# Mutating a nanobody against a Streptomyces AraC/XylS-type domain

An arginine on one of the target's helices sits among acidic and nonpolar side chains from the starting nanobody's CDR3 loop. The target is an HTH AraC/XylS-type domain-containing protein from Streptomyces, possibly just one domain of it. All structures and outcomes here come from computation, not experiment.

Target sequence: MSSSARHSIEDYVDTTIAERPRVSDLARVAGLSPDYFTRVFRRTFGMPPREWIVRRRIQRAALLLDQADRSVAQVAAALGYTDSFLFSRQFKAVMGVAPQNYRSR

Starting nanobody: QVQLQESGGGLVQAGGSLRLSCAASGGTLLLEAMGWFRQAPGKEREFVAASLLNGPTTYYADSVRGRFTISRDNAKNTVYLEMNSLKPEDTAVYYCAADLTDDLREFEGGDIDFWGQGTQVTVSS

Predicted starting complex, target first:
């Protein structure tokens, strides 16, 4: 994937992180067909697109939790989570600890 | 990396039954849904059935509702497809799919991170 297309994908995801960006939207931003996009994305980023988006969203959540100006629930909501159990499962899977324990560390 | 291994495909007479299995391994903590798609020769891959892994919800294509049942064993990271009252039209390669979405309508749409290699199901008249 070109360096320009890669930066466009990263910028798109970072600006839409709370809006649940779709894999098809990333393919459109890259100017690629869906099937070709998924294959090239995996080669470029080392993982499938939805996993990459989820990990990037959780990494943003960890940064917000470090700032200590919002509750765990407020951080989850700011990143577009409507299901607090989903947020906690994904956060623990990516960061290794539950969001409540991450904050009190 | 998540890997999916299907088993249970084969040849069966019309009206018969088969049970497909799909075991997930590697990196499975992020998975929220698993399910099945199928592809007949010369046709597009189509959704069959899906289940949430962290809740009771299941969802079926209209063409299989009432005949197919999806179930799971979370301890083994495995989903099953019980296929009853099989028809020649059910002949296809069946693909296991797994994804991080907890929305089965999104799963049905087919933007799926992880796919199995497929297992052939052939229903003869």
């Amino acid at each position: 994937m070109s360096s320009s297309a890669r930066h466009s994908i990263e910028d798109y995801v970072d600006t839409t992180i709370a809006e649940r960006p779709r894999v098809s939207d990333l393919a459109r931003v890259a100017g690629l067909s869906p099937d070709y996009f998924t294959r090239v994305f995996r080669r470029t980023f080392g993982m499938p697109p939805r996993e990459w988006i989820v990990r990037r969203r959780i990494q943003r959540a960890a940064l917000l939790l470090d700032q200590a100006d919002r509750s765990v629930a407020q951080v989850a909501a700011a990143l577009g989570y409507t299901d607090s159990f989903l947020f906690s499962r994904q956060f623990k899977a990516v960061m290794g600890v539950a969001p409540q324990n991450y904050r009190s560390r | 990396q998540v890997q999916l291994q299907e088993s249970g495909g084969g040849l069966v007479q019309a009206g018969g039954s088969l049970r497909l299995s799909c075991a997930a391994s590697g990196g499975t903590l992020l998975l929220e849904a698993m399910g099945w798609f199928r592809q007949a020769p010369g046709k597009e891959r189509e959704f069959v059935a899906a289940s949430l892994l962290n809740g009771p919800t299941t969802y079926y294509a209209d063409s299989v509702r009432g005949r197919f049942t999806i179930s799971r064993d979370n301890a083994k990271n495995t989903v099953y497809l019980e296929m009853n009252s099989l028809k020649p039209e059910d002949t296809a390669v069946y693909y296991c799919a797994a994804d991080l979405t907890d929305d089965l309508r999104e799963f049905e749409g087919g933007d799926i991170d992880f796919w199995g290699q497929g297992t052939q199901v052939t229903v003869s008249s």

Numbering runs sequentially along each chain, without an antibody scheme, making that arginine target R50. Each candidate carries one nanobody mutation and is compared with the parent sequence, the best design so far.

## 1. T101S

In CDR3, T101 rests against target R50. Is the T101S candidate predicted to bind more tightly than the parent sequence?

No, far less tightly, and no reliable pose emerges. Serine lacks threonine's methyl group, which may support the packing or the loop's shape.

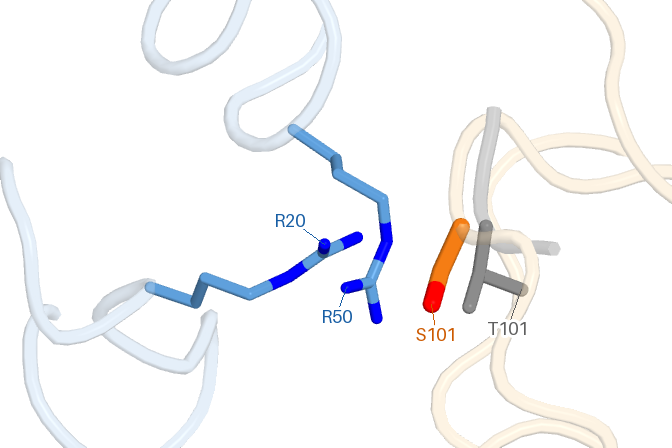
T101S is shown with target R20 and R50, with the old side chain in gray, the new in orange and target residues in blue. Here and below, any dashes link polar atoms that lie close in one sampled model; the text goes by what most predictions agree on, which may be fewer bonds.

## 2. L100F

L100 in CDR3 nestles against target R50, E51 and V54. Does L100F compromise predicted recognition of the target?

Yes, severely. The candidate cannot be placed with confidence. Both residues are hydrophobic, so the likely difficulty is fitting a larger, rigid ring into leucine's space.

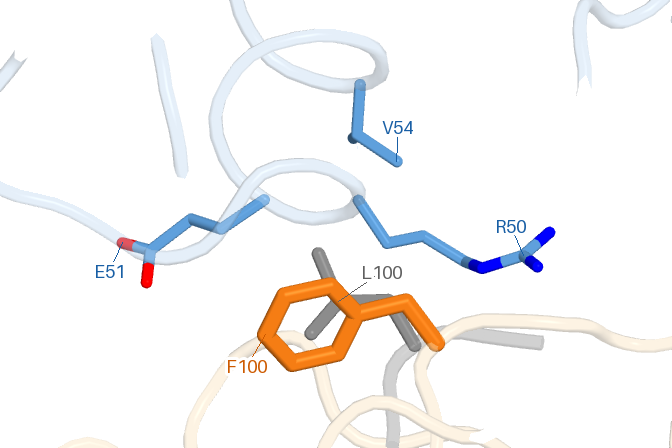
L100F is shown with target R50, E51 and V54.

## 3. D113G

D113 in CDR3 lies against target P48 and R50 and hydrogen-bonds to the backbone of target R50 and E51, while its own backbone bonds to target R42. Does D113G give better predicted affinity than the parent sequence?

No, about equal affinity. Glycine keeps only the backbone bond to R42, and nanobody L30 gains contact with target E51. The aspartate side chain seems dispensable, although the new contact may mask some loss.

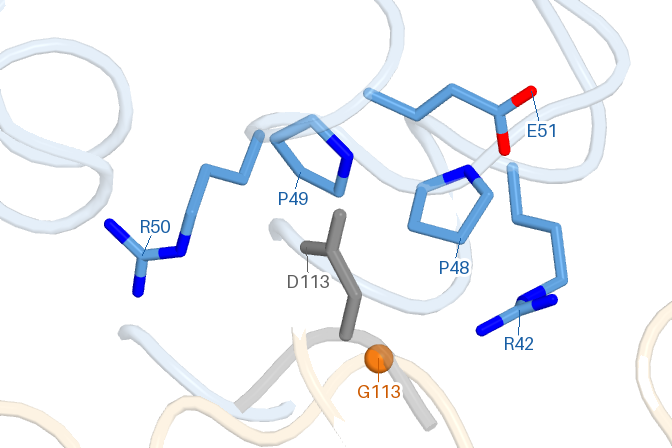
D113G is shown with target R42, P48, P49, R50 and E51.

## 4. D102S

D102 in CDR3 forms a salt bridge with target R20, touches target L86 and sits near the like-charged target D83. Is D102S tolerated without loss of predicted affinity?

No, much affinity is lost in the prediction. Serine only grazes R20, and the pose shifts. Nanobody E32 leaves target L86 and R89 to pair with target R20 and R57, nanobody N54 loses R89, and the backbone of nanobody L31 bonds to target Q90. The original salt bridge probably anchors the pose, outweighing any repulsion from D83.

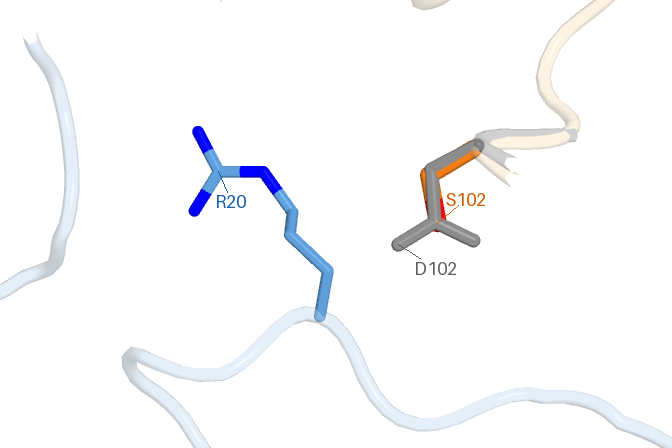
D102S is shown with target R20, with the old binder laid onto the new pose.

## 5. L29A

L29 in CDR1 only brushes target A93. Is the L29A candidate expected to bind more tightly than the parent sequence?

No, about as tightly. Alanine makes the same marginal contact, suggesting that leucine's extra carbons add little here.

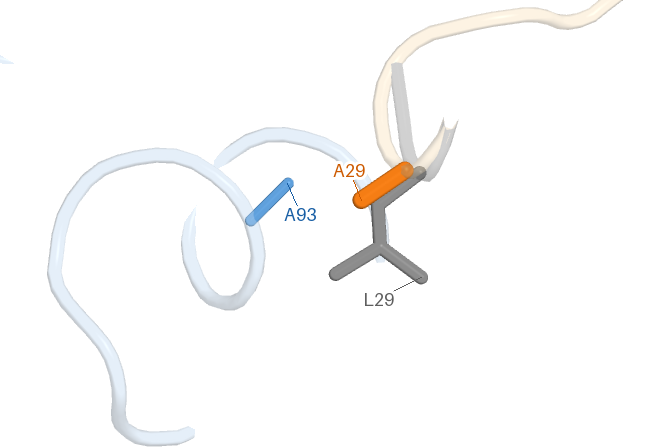
L29A is shown with target A93.

## 6. I112N

I112 in CDR3 has no lasting contact with the target. Does I112N compromise predicted recognition?

No, recognition improves, and this candidate becomes the parent sequence. Asparagine makes no lasting contact either, so contacts do not explain the gain. A polar residue may better suit the loop's conformation or its exposure to water.

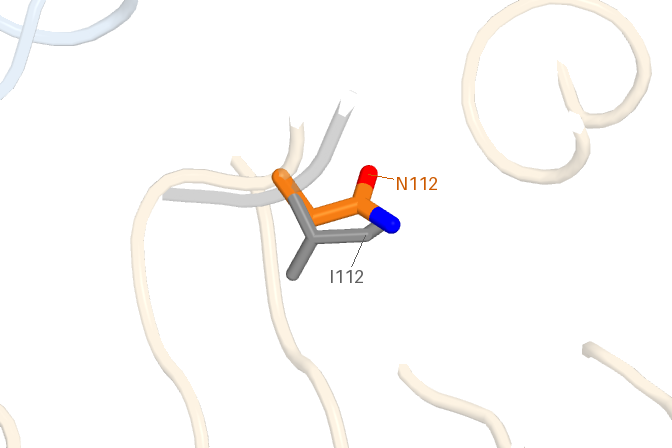
I112N is shown with no target residue close enough to draw.

## 7. L30F

In the parent sequence, L30 of CDR1 lies against target Q90 and A93. Does L30F give better predicted affinity?

No, much poorer affinity, with no dependable pose. Phenylalanine preserves the nonpolar character, and without a pose the cause remains unclear.

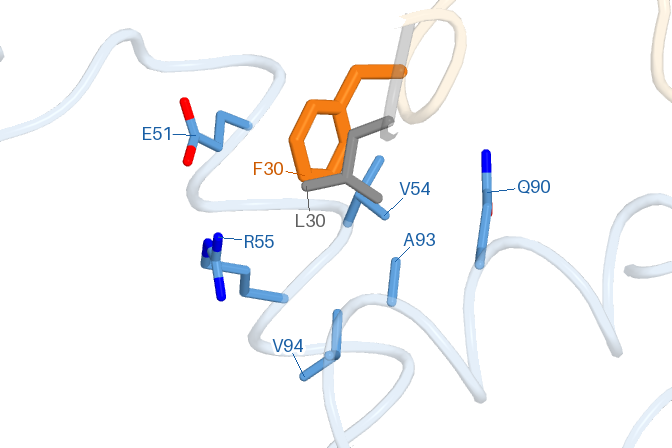
L30F is shown with target E51, V54, R55, Q90, A93 and V94.

## 8. D103Y

D103 in CDR3 makes no persistent target contact. Is D103Y tolerated without loss of predicted affinity?

No, the predicted loss is large. Tyrosine lies against target R22 and R50, but the nanobody adopts a different pose. The aspartate may help shape the loop or complement this arginine-rich surface from a distance.

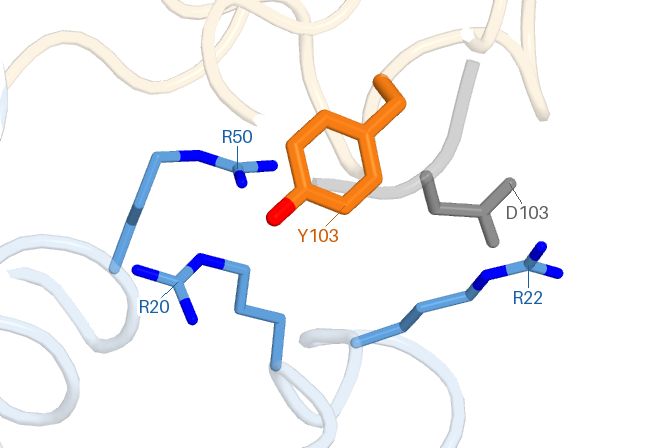
D103Y is shown with target R20, R22 and R50, with the old binder laid onto the new pose.

## 9. N54D

N54 in CDR2 leans on target R89. Is the N54D candidate predicted to bind more tightly than the parent sequence?

No, far less tightly, and its placement is uncertain. An acid beside an arginine looks attractive, but R89 already pairs with nanobody E32. Another negative charge may repel that glutamate or be costly to withdraw from water.

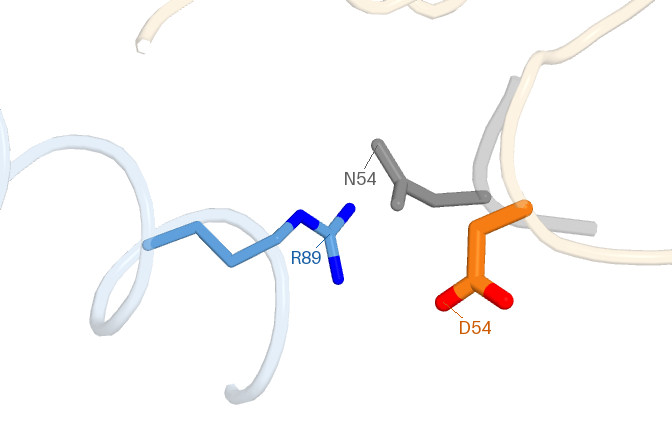
N54D is shown with target R89, with the variant laid onto the earlier design's pose.

## 10. L30Y

The parent sequence still has leucine at CDR1 position 30, touching target Q90 and A93. Does L30Y compromise predicted recognition?

No, recognition is essentially unaffected, and leucine stays. Tyrosine keeps A93 and trades Q90 for target E51. Ring size alone therefore cannot explain the L30F result. The hydroxyl may suit these partly polar surroundings, though no hydrogen bond is evident.

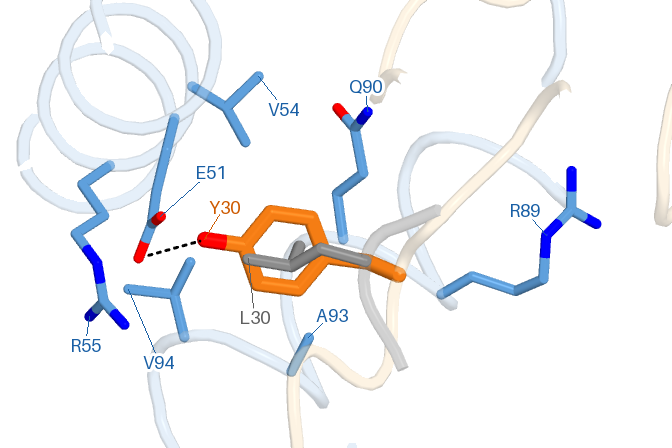
L30Y is shown with nearby target residues including E51, Q90 and A93.

## 11. D99Q

D99 in CDR3 presses against target R50 and forms a salt bridge with it. Does D99Q give better predicted affinity than the parent sequence?

No, far poorer affinity, and no trustworthy pose is found. Glutamine is longer and neutral, so the likely cost is the loss of a closely placed charge partner for R50.

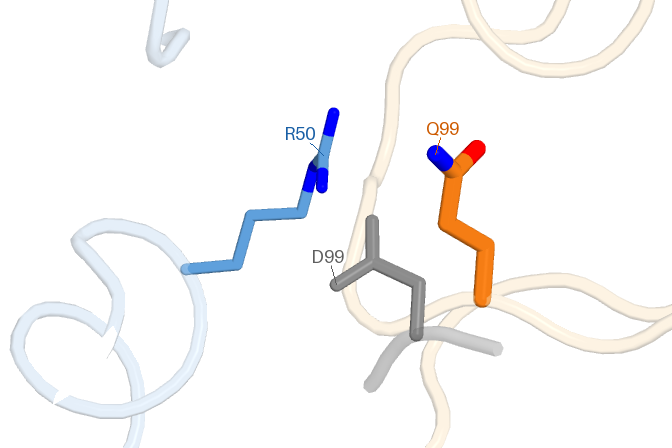
D99Q is shown with target R50.

## 12. D113R

Nanobody D113 sits by target R42 and P48 and bonds to the backbone of target R50 and E51. Is D113R tolerated without loss of predicted affinity?

No, predicted affinity falls steeply, and the pose is unresolved. Since glycine is accepted, losing aspartate is an unlikely explanation on its own. Arginine probably crowds the site, and it brings positive charge toward R42 and R50.

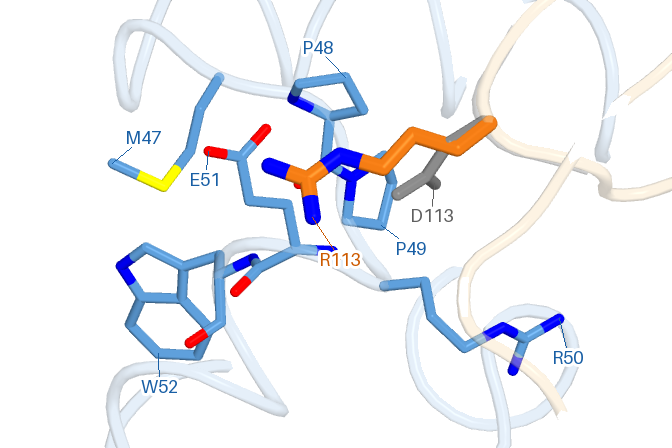
D113R is shown with target M47 through W52, with the variant laid onto the earlier design's pose.

## 13. F114T

F114, at the end of CDR3, rests on target P48. Is the F114T candidate expected to bind more tightly than the parent sequence?

No, less tightly, a clear but moderate drop. Threonine holds no lasting target contact, although nanobody L30 picks up target E51. Aromatic rings pack well against proline, and threonine is probably too short to substitute.

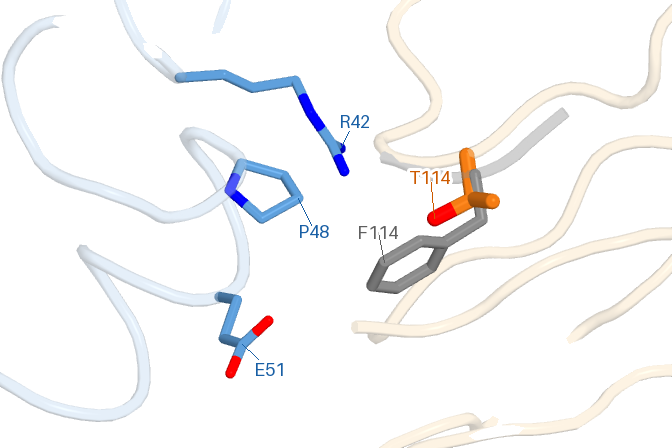
F114T is shown with target R42, P48 and E51.

## 14. D113Y

Nanobody D113 combines packing on target P48 and R50 with hydrogen bonds to target R42, R50 and E51. Does D113Y compromise predicted recognition?

Yes, badly. Tyrosine touches only P48, and even the backbone bond to R42, which glycine retains, disappears. The ring probably pushes this stretch of the loop out of position.

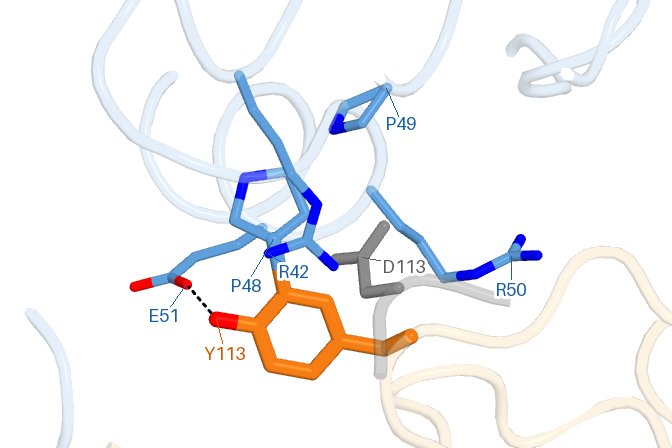
D113Y is shown with target R42, P48, P49, R50 and E51.

## 15. D99Y

Nanobody D99 is a salt-bridge partner of target R50. Does D99Y give better predicted affinity than the parent sequence?

No, much poorer affinity. Tyrosine packs against R50 and hydrogen-bonds to it, but its neighbors rearrange. Nanobody D111 and D113 now form salt bridges with R50, while nanobody E106 lets go of it. Nanobody L100 loses target V54, and nanobody L30 gains target E51. Together with D99Q, this suggests that a short acid is needed at position 99 and that acids elsewhere do not compensate.

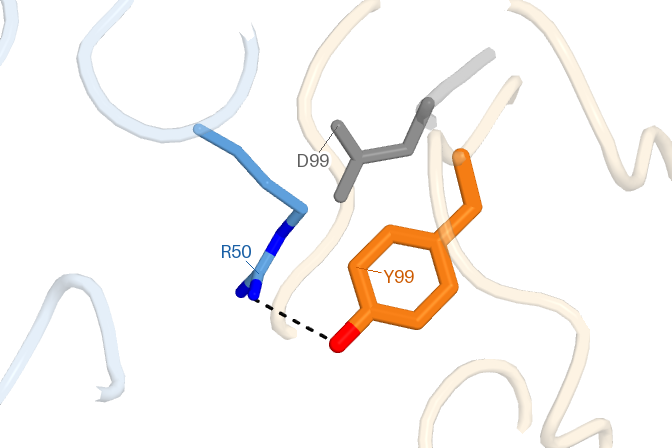
D99Y is shown with target R50.

## 16. D113M

The side chain of nanobody D113 bonds to the target backbone at R50 and E51, next to P48, while its backbone bonds to target R42. Is D113M tolerated without loss of predicted affinity?

No, the predicted loss is again large. Methionine keeps the R42 bond and lies against P48, R50 and E51, but it loses the bonds to the target backbone, and nanobody F114 comes off P48. Across the mutations at 113, limited room is the simplest explanation.

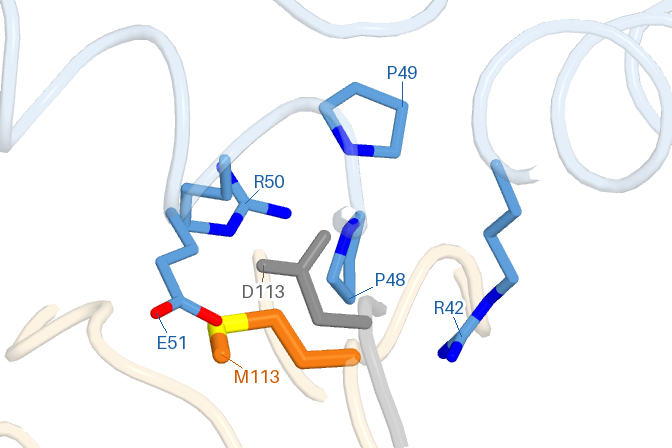
D113M is shown with target R42, P48, P49, R50 and E51.

## 17. N54F

In CDR2, N54 still sits against target R89. Is the N54F candidate predicted to bind more tightly than the parent sequence?

Yes, more tightly, and it becomes the new parent sequence. Phenylalanine contacts the same arginine. Its ring plausibly offers a broader surface, perhaps with a cation–π interaction, without adding a charge near nanobody E32 as aspartate does.

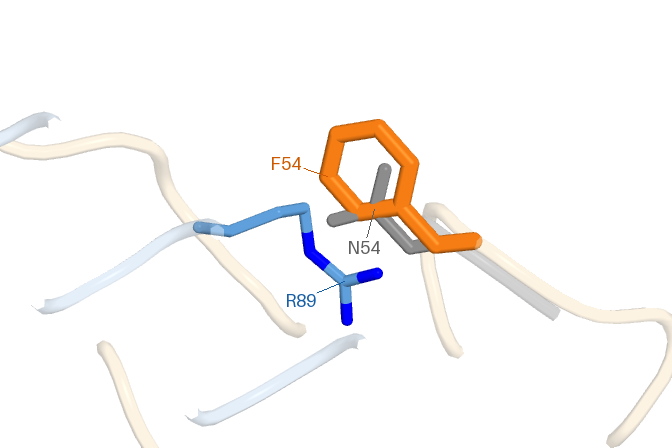
N54F is shown with target R89.

## 18. L100F

With I112N and N54F in place, nanobody L100 touches target R50, E51 and V54, and its backbone bonds to target Q90. Does L100F compromise predicted recognition in this setting?

Yes, severely once more. This time a pose emerges, with phenylalanine against the same residues but without the Q90 bond. The ring may displace the backbone, consistent with a space better shaped for leucine.

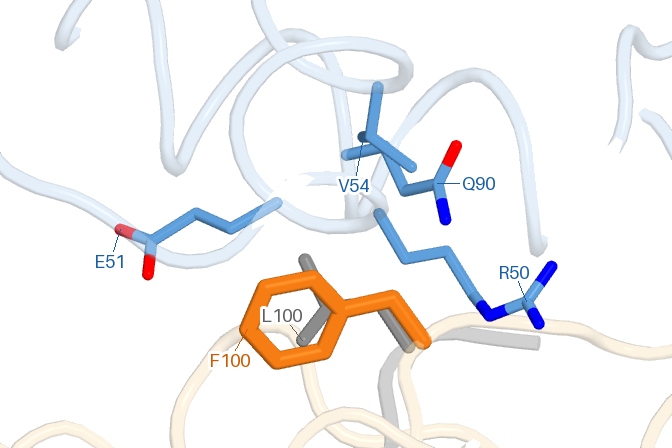
L100F is shown with target R50, E51, V54 and Q90.

## 19. G110D

G110 in CDR3 has no sustained contact with the target. Does G110D give better predicted affinity than the parent sequence?

No, about equal affinity, so glycine stays. Aspartate finds no steady partner, and nanobody L100 loses its contact with target R50. Extra negative charge without a partner seems to add little.

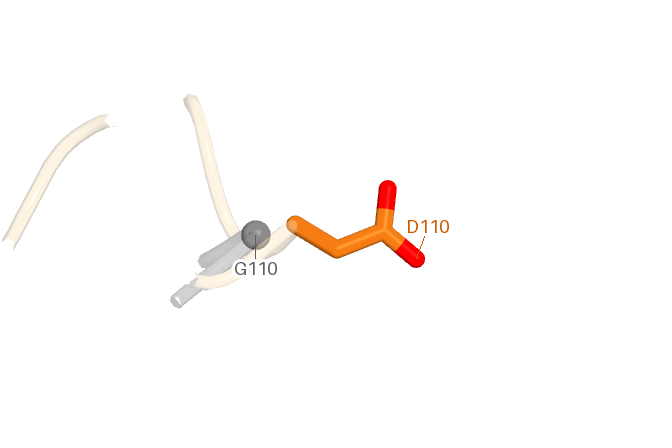
G110D is shown with no target residue close enough to draw.

## The resulting design

The best design carries I112N and N54F. It is predicted to bind better than the starting nanobody, and its modelled interface is moderately confident.

Final sequence: QVQLQESGGGLVQAGGSLRLSCAASGGTLLLEAMGWFRQAPGKEREFVAASLLFGPTTYYADSVRGRFTISRDNAKNTVYLEMNSLKPEDTAVYYCAADLTDDLREFEGGDNDFWGQGTQVTVSS

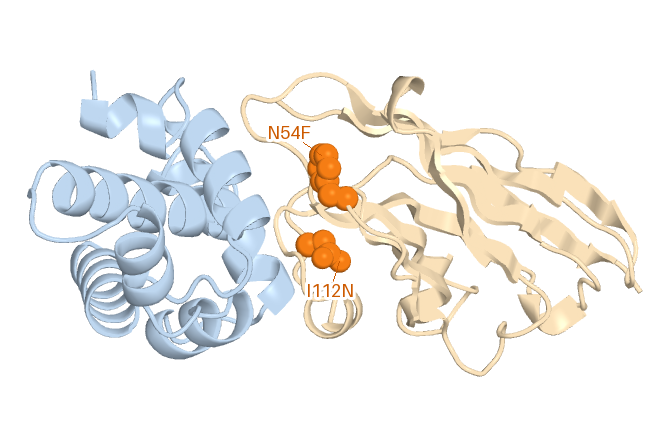
The whole final complex is shown with the target in pale blue, the binder in pale orange and the side chains that differ from the start as orange spheres.

## What does this target want from a binder?

The predictions favor well-placed acids facing the target's arginines. Nanobody D99 pairs with target R50, and nanobody D102 with target R20, and every replacement tried at either position is costly. Nanobody E106 and E32 also pair with R50 and R89, respectively, though neither is tested by mutation.

Around these charges, the predictions favor closely fitted packing: nanobody L100 against target R50, E51 and V54, nanobody F114 on target P48, and nanobody F54 on target R89. Threonine is preferred over serine at nanobody position 101, which hydrogen-bonds to target R20 in the final model. Position 113 accepts aspartate or glycine, and position 112 does better with asparagine than isoleucine despite lacking steady target contact.

The predictions argue against bulky residues at nanobody position 113, phenylalanine at 100 or 30, tyrosine at 103, aspartate at 54 and threonine at 114. L29A, L30Y and G110D make little difference. An arginine on this target does not always call for another acid, and new contacts can accompany poorer predicted binding when the existing arrangement is disturbed.